Biochemist: The target is a putative F-box protein, PP2-B12 isoform X2, from the legume group Caesalpinioideae, or possibly one domain of it. Its sequence is: MASHDGQHKVTSSSNAHWKGDGTYEGDLEFSGLFRVPVRALNIVWGNDPRFWQFMYLKDDESRLIGFNQCALLVQVNWIEVTGKIPLSLLYRASSPTRYEIYYVVKFRVDAFGWHSAPIKFKVRLNNNNNNNNNGKEEEEEEEESEYEKSIIFEAYRKKQEEWHEIPGGEFSVSKKEGFVEFGMFEVESAWWKGNMVLAGVKIKAIV

The binder is a nanobody, numbered sequentially along its chain, and starts as: EVQLVESGGGLVQAGGSLRLSCVASGIDVEDSNLAWYRQPPGNERDWVATIGQSIKKYADSVKGRFTVSRDNAKNTLYLQMNSLEPEDTATYYCWDYPNEIWGQGTLVTVSS

Predicted complex (target, then binder):
Amino acid sequence: MASHDGQHKVTSSSNAHWKGDGTYEGDLEFSGLFRVPVRALNIVWGNDPRFWQFMYLKDDESRLIGFNQCALLVQVNWIEVTGKIPLSLLYRASSPTRYEIYYVVKFRVDAFGWHSAPIKFKVRLNNNNNNNNNGKEEEEEEEESEYEKSIIFEAYRKKQEEWHEIPGGEFSVSKKEGFVEFGMFEVESAWWKGNMVLAGVKIKAIV
Amino acid sequence: EVQLVESGGGLVQAGGSLRLSCVASGIDVEDSNLAWYRQPPGNERDWVATIGQSIKKYADSVKGRFTVSRDNAKNTLYLQMNSLEPEDTATYYCWDYPNEIWGQGTLVTVSS
Repeated sequence: MASHDGQHKVTSSSNAHWKGDGTYEGDLEFSGLFRVPVRALNIVWGNDPRFWQFMYLKDDESRLIGFNQCALLVQVNWIEVTGKIPLSLLYRASSPTRYEIYYVVKFRVDAFGWHSAPIKFKVRLNNNNNNNNNGKEEEEEEEESEYEKSIIFEAYRKKQEEWHEIPGGEFSVSKKEGFVEFGMFEVESAWWKGNMVLAGVKIKAIV
Repeated sequence: EVQLVESGGGLVQAGGSLRLSCVASGIDVEDSNLAWYRQPPGNERDWVATIGQSIKKYADSVKGRFTVSRDNAKNTLYLQMNSLEPEDTATYYCWDYPNEIWGQGTLVTVSS
């Protein structure tokens, strides 16, 4: 069966990471809610079933939380989940609109590792419309963020098998041009953590 | 088999610069999440810098002086160290997150 010994893969492009598919759902004019399904997020190791596994939600769960798929974080010692939304989809001409970002997660009964590693949330507004970096140098230096906060998930983990909306960002939109980029990270430790289920991200307009 | 080989260490005067290299085999550096650690004499290993797919992070003690980067064509991770201080004296290791693999290390000595 497959052996990868002795092969140096210096060619570009990896199948290990899930790249978001660009799907978005919502009607900000009437509901004030914009949904980013899990498959629209970039998930490092998301194509490696040792670390993440995509699944369909049962109909009753799907109706409850507004998503039809989720990703099980099986186990990782690296969390890097990001999203990127054009501001044109969030802009309202009548007034600047403030938004809050919520990550929709559930912890299985056997969830582990959430007790000590802070999970960092970041939000950045990018006003540049030309594909930033042309796909090069995506590992940017630390930049000023609209929002940066760390929390420990253990309080949520203790409420097992319930869906949570974890607050993970705030930002305001005053123009159409550019993107909002947001993410959930844990990249500073070697702690293994797992059995969290991620369904997506909700972006809620706050008047 | 995954292997990481560090090089580029040596003796350098305080205020100087040095670039460390970590050549990888068995993994693609482009798709990997990698870190630099260091072990000062008589101490435990300390985290120095991390490079992921969309993010770089640095320990407070090196922020602004050290830069982590990749050369995907050479399958190599770099650590550029500027404004070196005697407290930076350590054996420097690279680390691959999912495989939990260390290199053998390269010694950096910063003299006053």

What is the site like?

Structural biologist: It spans strands and loops, with aromatic target residues such as W45, F51, W78, F185 and W192 alongside acidic E80 and E188. All structures and binding effects here are predicted by computer, not measured at the bench.

Biochemist: The first candidate has E to K at position 30 and N to P at position 33, both in CDR1. What happens?

Structural biologist: E30 has no stable contact, and N33 rests against the target's W78. The candidate is more likely to bind, by the model, and becomes the working design. K30 only grazes the target's S14, while P33 meets both W45 and W78. A nonpolar ring may suit those tryptophans, but neither substitution is tested alone.

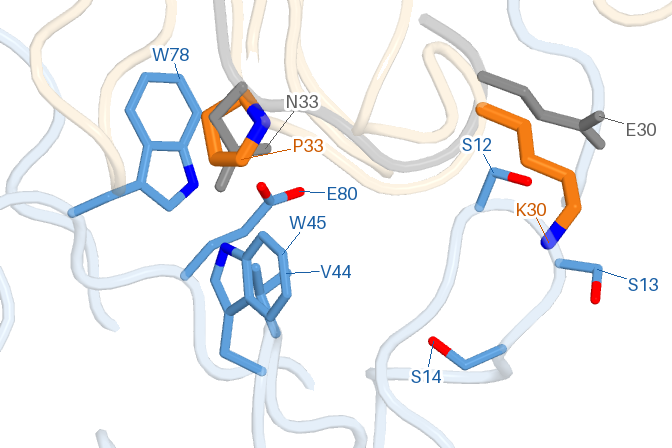
E to K at position 30 and N to P at position 33 near the target's S14, W45 and W78, with old side chains gray, new ones orange and target residues blue. Each close-up shows one of several predicted models, with close polar atoms joined by dashes; the text follows the consensus of the predictions, so the two can differ.

Biochemist: What about P to A at position 98, in CDR3?

Structural biologist: P98 lies against the target's W45. With alanine, the model finds binding much more likely, so this is carried forward. A98 touches both W45 and F51, although the binder's D31 loses a backbone hydrogen bond to the target's H17. A methyl group may fit these rings better, or removing proline may relax the loop.

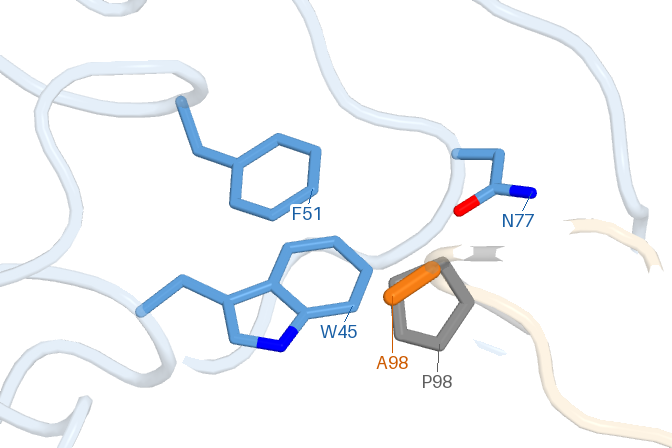
P to A at position 98, beside the target's W45 and F51.

Biochemist: And P to F at position 33, with N to R at position 99?

Structural biologist: P33 sits against the target's V44, W45 and W78, while N99 just brushes R50. This pair is far less likely to bind, by the model, and is dropped. F33 adds the target's H17, and R99 hydrogen-bonds to the backbone of S14. However, the binder shifts and its K57 loses a salt bridge to the target's E188. Either larger side chain could be responsible.

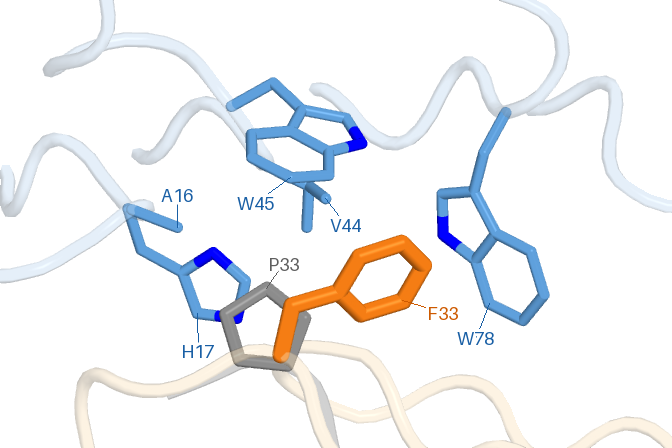
P to F at position 33 near the target's H17, V44, W45 and W78, with the old binder laid onto the new pose.

Biochemist: How does Y to K at position 97 fare?

Structural biologist: Y97, in CDR3, contacts the target's W45, N77 and W78, with a backbone hydrogen bond to N77. Lysine makes predicted binding much less likely. It loses W45, keeps the others and hydrogen-bonds to the backbone of S189. A charged group is probably costly in this largely aromatic patch, so tyrosine stays.

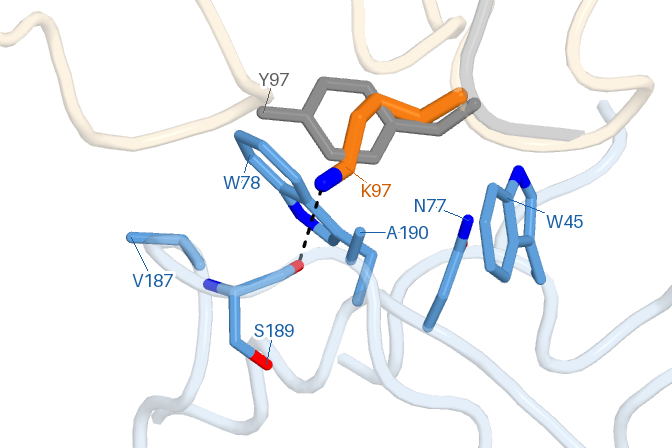
Y to K at position 97, among the target's W45, N77, W78 and S189.

Biochemist: Suppose we take E to D at position 100.

Structural biologist: E100 rests on the target's W192 and hydrogen-bonds to it. The candidate is less likely to bind, by the model. D100 holds no stable contact. Aspartate has the same charge but is one carbon shorter, apparently too short to reach the tryptophan.

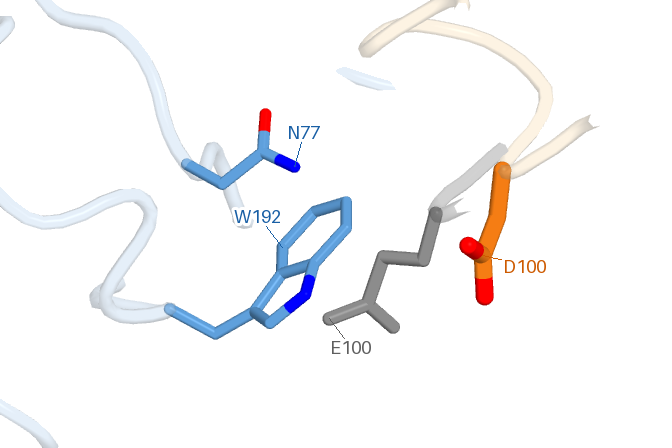
E to D at position 100, near the target's N77 and W192.

Biochemist: In CDR2, what of I to Y at position 55 with K to I at position 57?

Structural biologist: I55 touches the target's W78. K57 forms a salt bridge with E188, while lying near the like charge of K120. By the model, the pair is far less likely to bind. No reliable binding arrangement emerges, so there are no new contacts to interpret, and the blame cannot be divided.

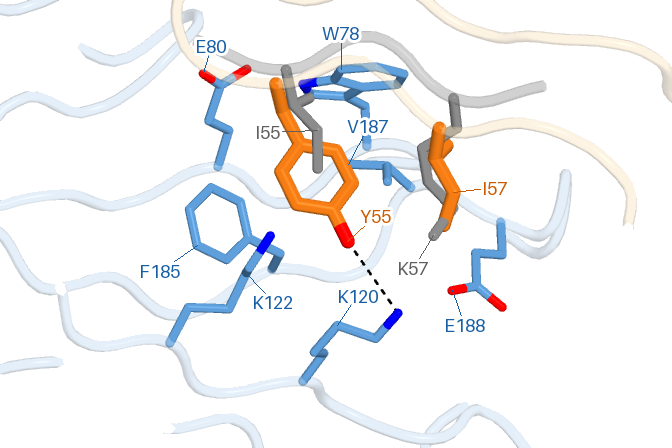
I to Y at position 55 and K to I at position 57, near the target's W78, K120 and E188.

Biochemist: What does A to I at position 98 do?

Structural biologist: A98 nestles against the target's W45 and F51. Isoleucine leaves the design much less likely to bind, by the model. It touches the same rings, but the binder's neighboring Y97 stops packing against the target's N77. The branched side chain probably crowds the loop.

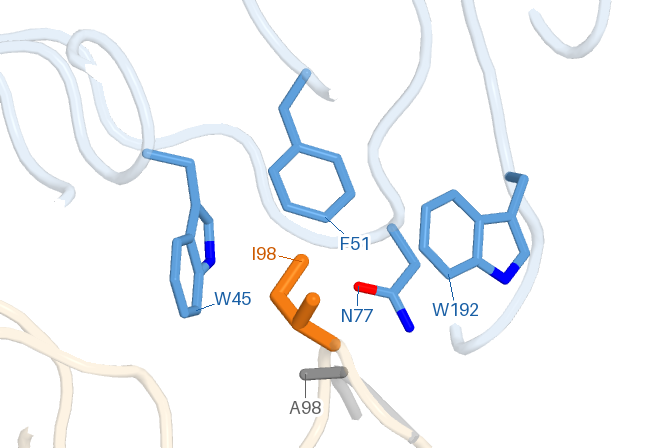
A to I at position 98, beside the target's W45, F51 and N77.

Biochemist: And S to N at position 54?

Structural biologist: S54, in CDR2, hydrogen-bonds to the target's E80 through both backbone and side chain. Binding becomes less likely in the model. N54 keeps only the backbone bond, and the binder shifts. Serine's short hydroxyl seems better placed for that carboxylate than a longer amide.

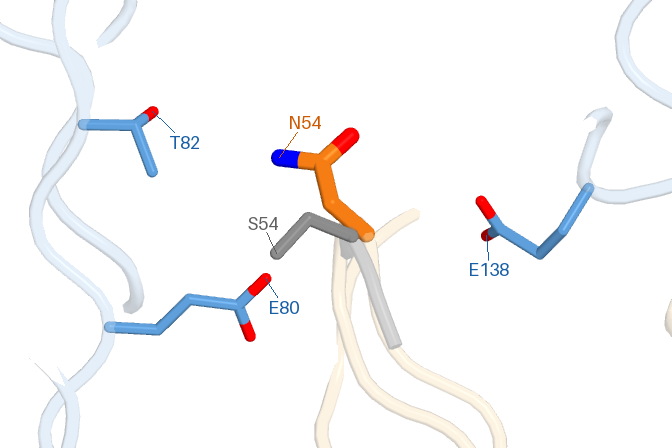
S to N at position 54 near the target's E80 and T82, with the old binder laid onto the new pose.

Biochemist: How about I to Y at position 51?

Structural biologist: I51, also in CDR2, only skims the target's W78. The model rates this candidate far less likely to bind. Tyrosine makes equally little contact, yet the binder moves. The contacts do not explain the size of the effect, though the ring might disturb the nanobody's own packing.

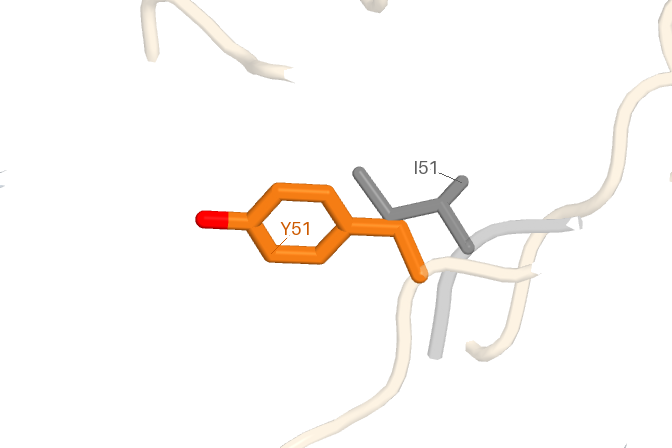
I to Y at position 51, with no target residue close enough to draw.

Biochemist: What happens with S to Y at position 54?

Structural biologist: The working design still has serine's backbone and side-chain bonds to the target's E80. With tyrosine it is much less likely to bind, by the model. Y54 gains contact with T82, but the side-chain bond disappears and the binder is displaced. A hydroxyl at the end of a long ring apparently cannot stand in for serine's.

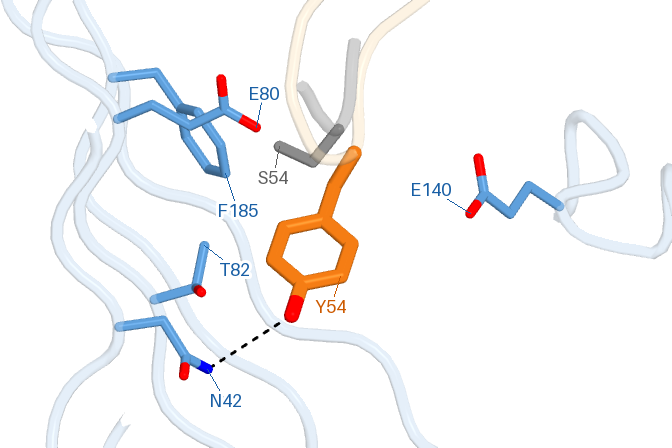
S to Y at position 54, near the target's E80 and T82.

Biochemist: And I to S at position 101, in CDR3?

Structural biologist: I101 has no lasting contact with the target. The candidate is more likely to bind, by the model, and becomes the working design. S101 has no lasting contact either, so the interface offers no explanation. An effect on the loop's shape is possible.

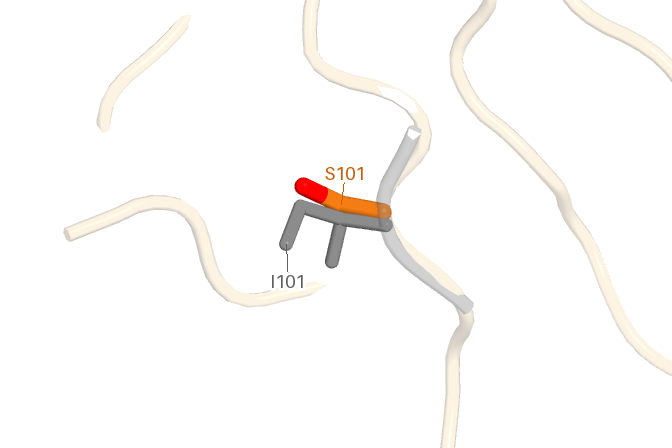
I to S at position 101, with the old binder laid onto the new pose and no target residue close enough to draw.

Biochemist: What about A to P at position 98, restoring the original residue?

Structural biologist: Alanine is still against the target's W45 and F51. Proline makes binding less likely, by the model. It touches both rings, but the binder's P33 loses the target's V44, and its Y97 loses W45. As with isoleucine, a bigger residue here seems to unsettle nearby contacts.

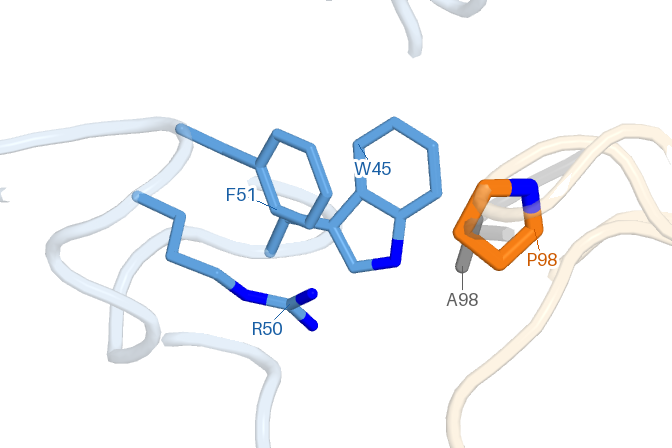
A to P at position 98, beside the target's W45, R50 and F51.

Biochemist: How does K to S at position 57 turn out?

Structural biologist: K57 lies against the target's E188 and forms a salt bridge with it. The model finds the serine version more likely to bind, and it takes over as the working design. S57 hydrogen-bonds to E188 as the binder shifts. The binder's W47 now meets E188, and its T50 and I55 engage the target's V187, while CDR1 loses some contacts with A16 and H17. The shorter side chain may let this face settle closer.

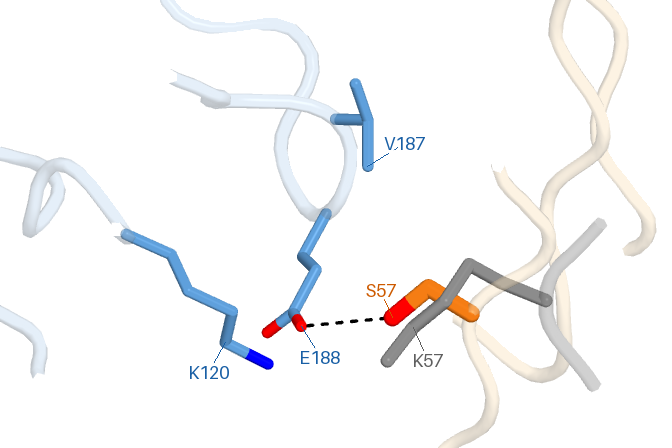
K to S at position 57, near the target's K120, V187 and E188.

Biochemist: And I to N at position 55?

Structural biologist: I55 now lies against the target's K122, F185 and V187. This candidate is far less likely to bind, by the model. N55 hydrogen-bonds to K122 and retains F185 but loses V187, and the binder's S57 loses its bond to the target's E188. A polar amide is probably a poor cover for this greasy surface.

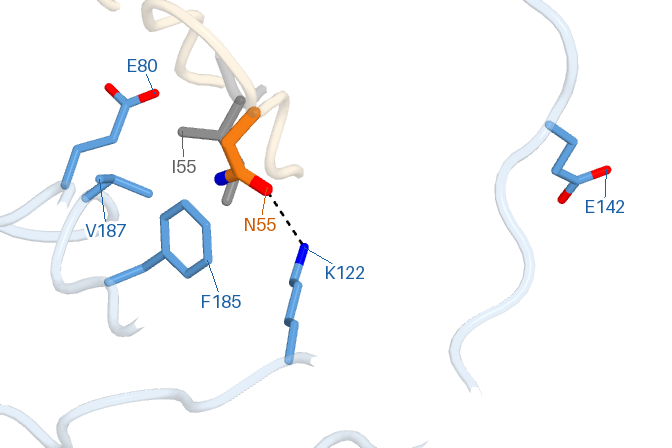
I to N at position 55, near the target's K122, F185 and V187.

Biochemist: What comes of Y to V at position 97?

Structural biologist: Y97 now touches the target's W45, N77, W78 and A190, and hydrogen-bonds to N77 and the backbone of S189. Valine is about as likely to bind, by the model, so tyrosine stays. V97 keeps only the backbone bond to N77 and contact with W78. Lysine kept those too, which suggests that nonpolar character matters more here than the ring itself.

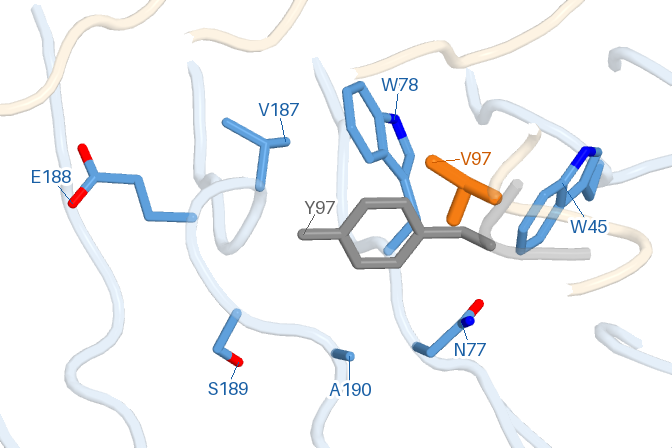
Y to V at position 97, among the target's W45, N77, W78 and A190.

Biochemist: What about S to F at position 54, with S to G at position 57?

Structural biologist: The serines hydrogen-bond to the target's E80 and E188, respectively. Together the substitutions make predicted binding much less likely. F54 keeps the backbone bond and rests on E80 and T82, while G57 has no stable contact. Losing both hydroxyls is a plausible cause, but their shares cannot be separated.

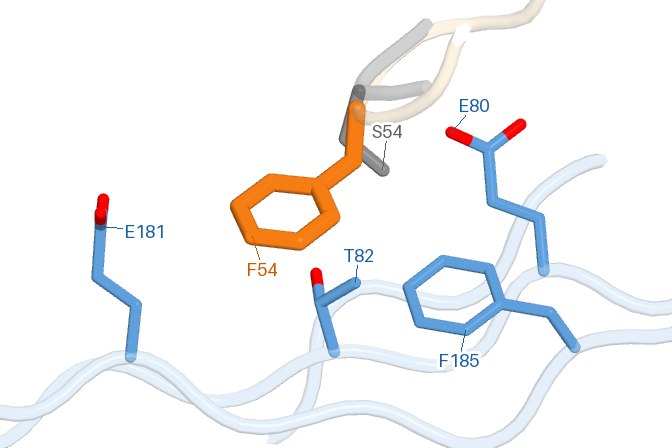
S to F at position 54, near the target's E80, T82 and F185.

Biochemist: And G to L at position 52?

Structural biologist: G52 makes only glancing contact with the target's W78 and E80. Leucine is far less likely to bind, by the model, and yields no dependable placement on the target. There may be no room for so large a side chain, or CDR2 may need glycine's backbone freedom.

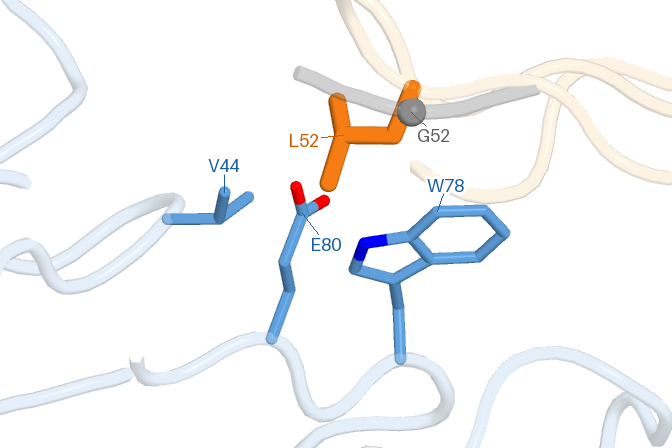
G to L at position 52 near the target's V44, W78 and E80, with the variant laid onto the earlier design's pose.

Biochemist: Which design comes out best overall?

Structural biologist: The one carrying K30, P33, S57, A98 and S101. By the model, it is far more likely to bind than the starting nanobody, and its interface is confidently predicted. Its sequence is: EVQLVESGGGLVQAGGSLRLSCVASGIDVKDSPLAWYRQPPGNERDWVATIGQSIKSYADSVKGRFTVSRDNAKNTLYLQMNSLEPEDTATYYCWDYANESWGQGTLVTVSS

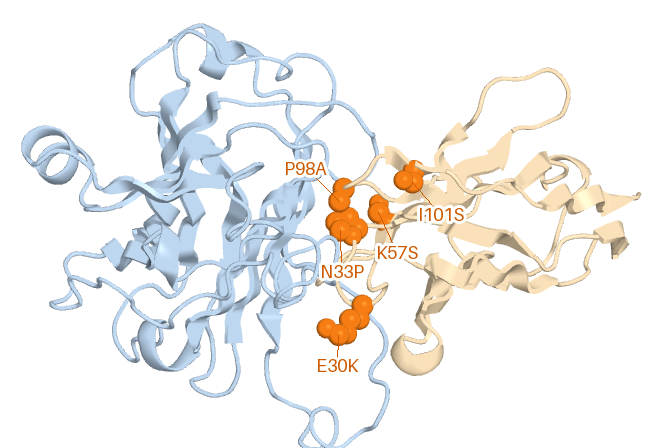
The whole final complex, with the target pale blue, the binder pale orange and side chains that differ from the start as orange spheres.

Biochemist: So what does this target want from a binder?

Structural biologist: The predictions favor compact, nonpolar contacts on its aromatic patch. That means alanine at binder position 98 against the target's W45, and tyrosine or valine at 97 against W78. Proline at 33 touches both tryptophans, though its own contribution is not isolated. Isoleucine at 55 covers the target's F185 and V187.

For polar contacts, reach seems decisive. Serines at binder positions 54 and 57 pair with the target's E80 and E188, and glutamate at 100 reaches W192.

The predictions argue against bulk at binder positions 52, 54 and 98, tyrosine at 51, lysine at 97, asparagine at 55 and a shorter acid at 100. An added contact seldom appears to pay when it disturbs those already in place.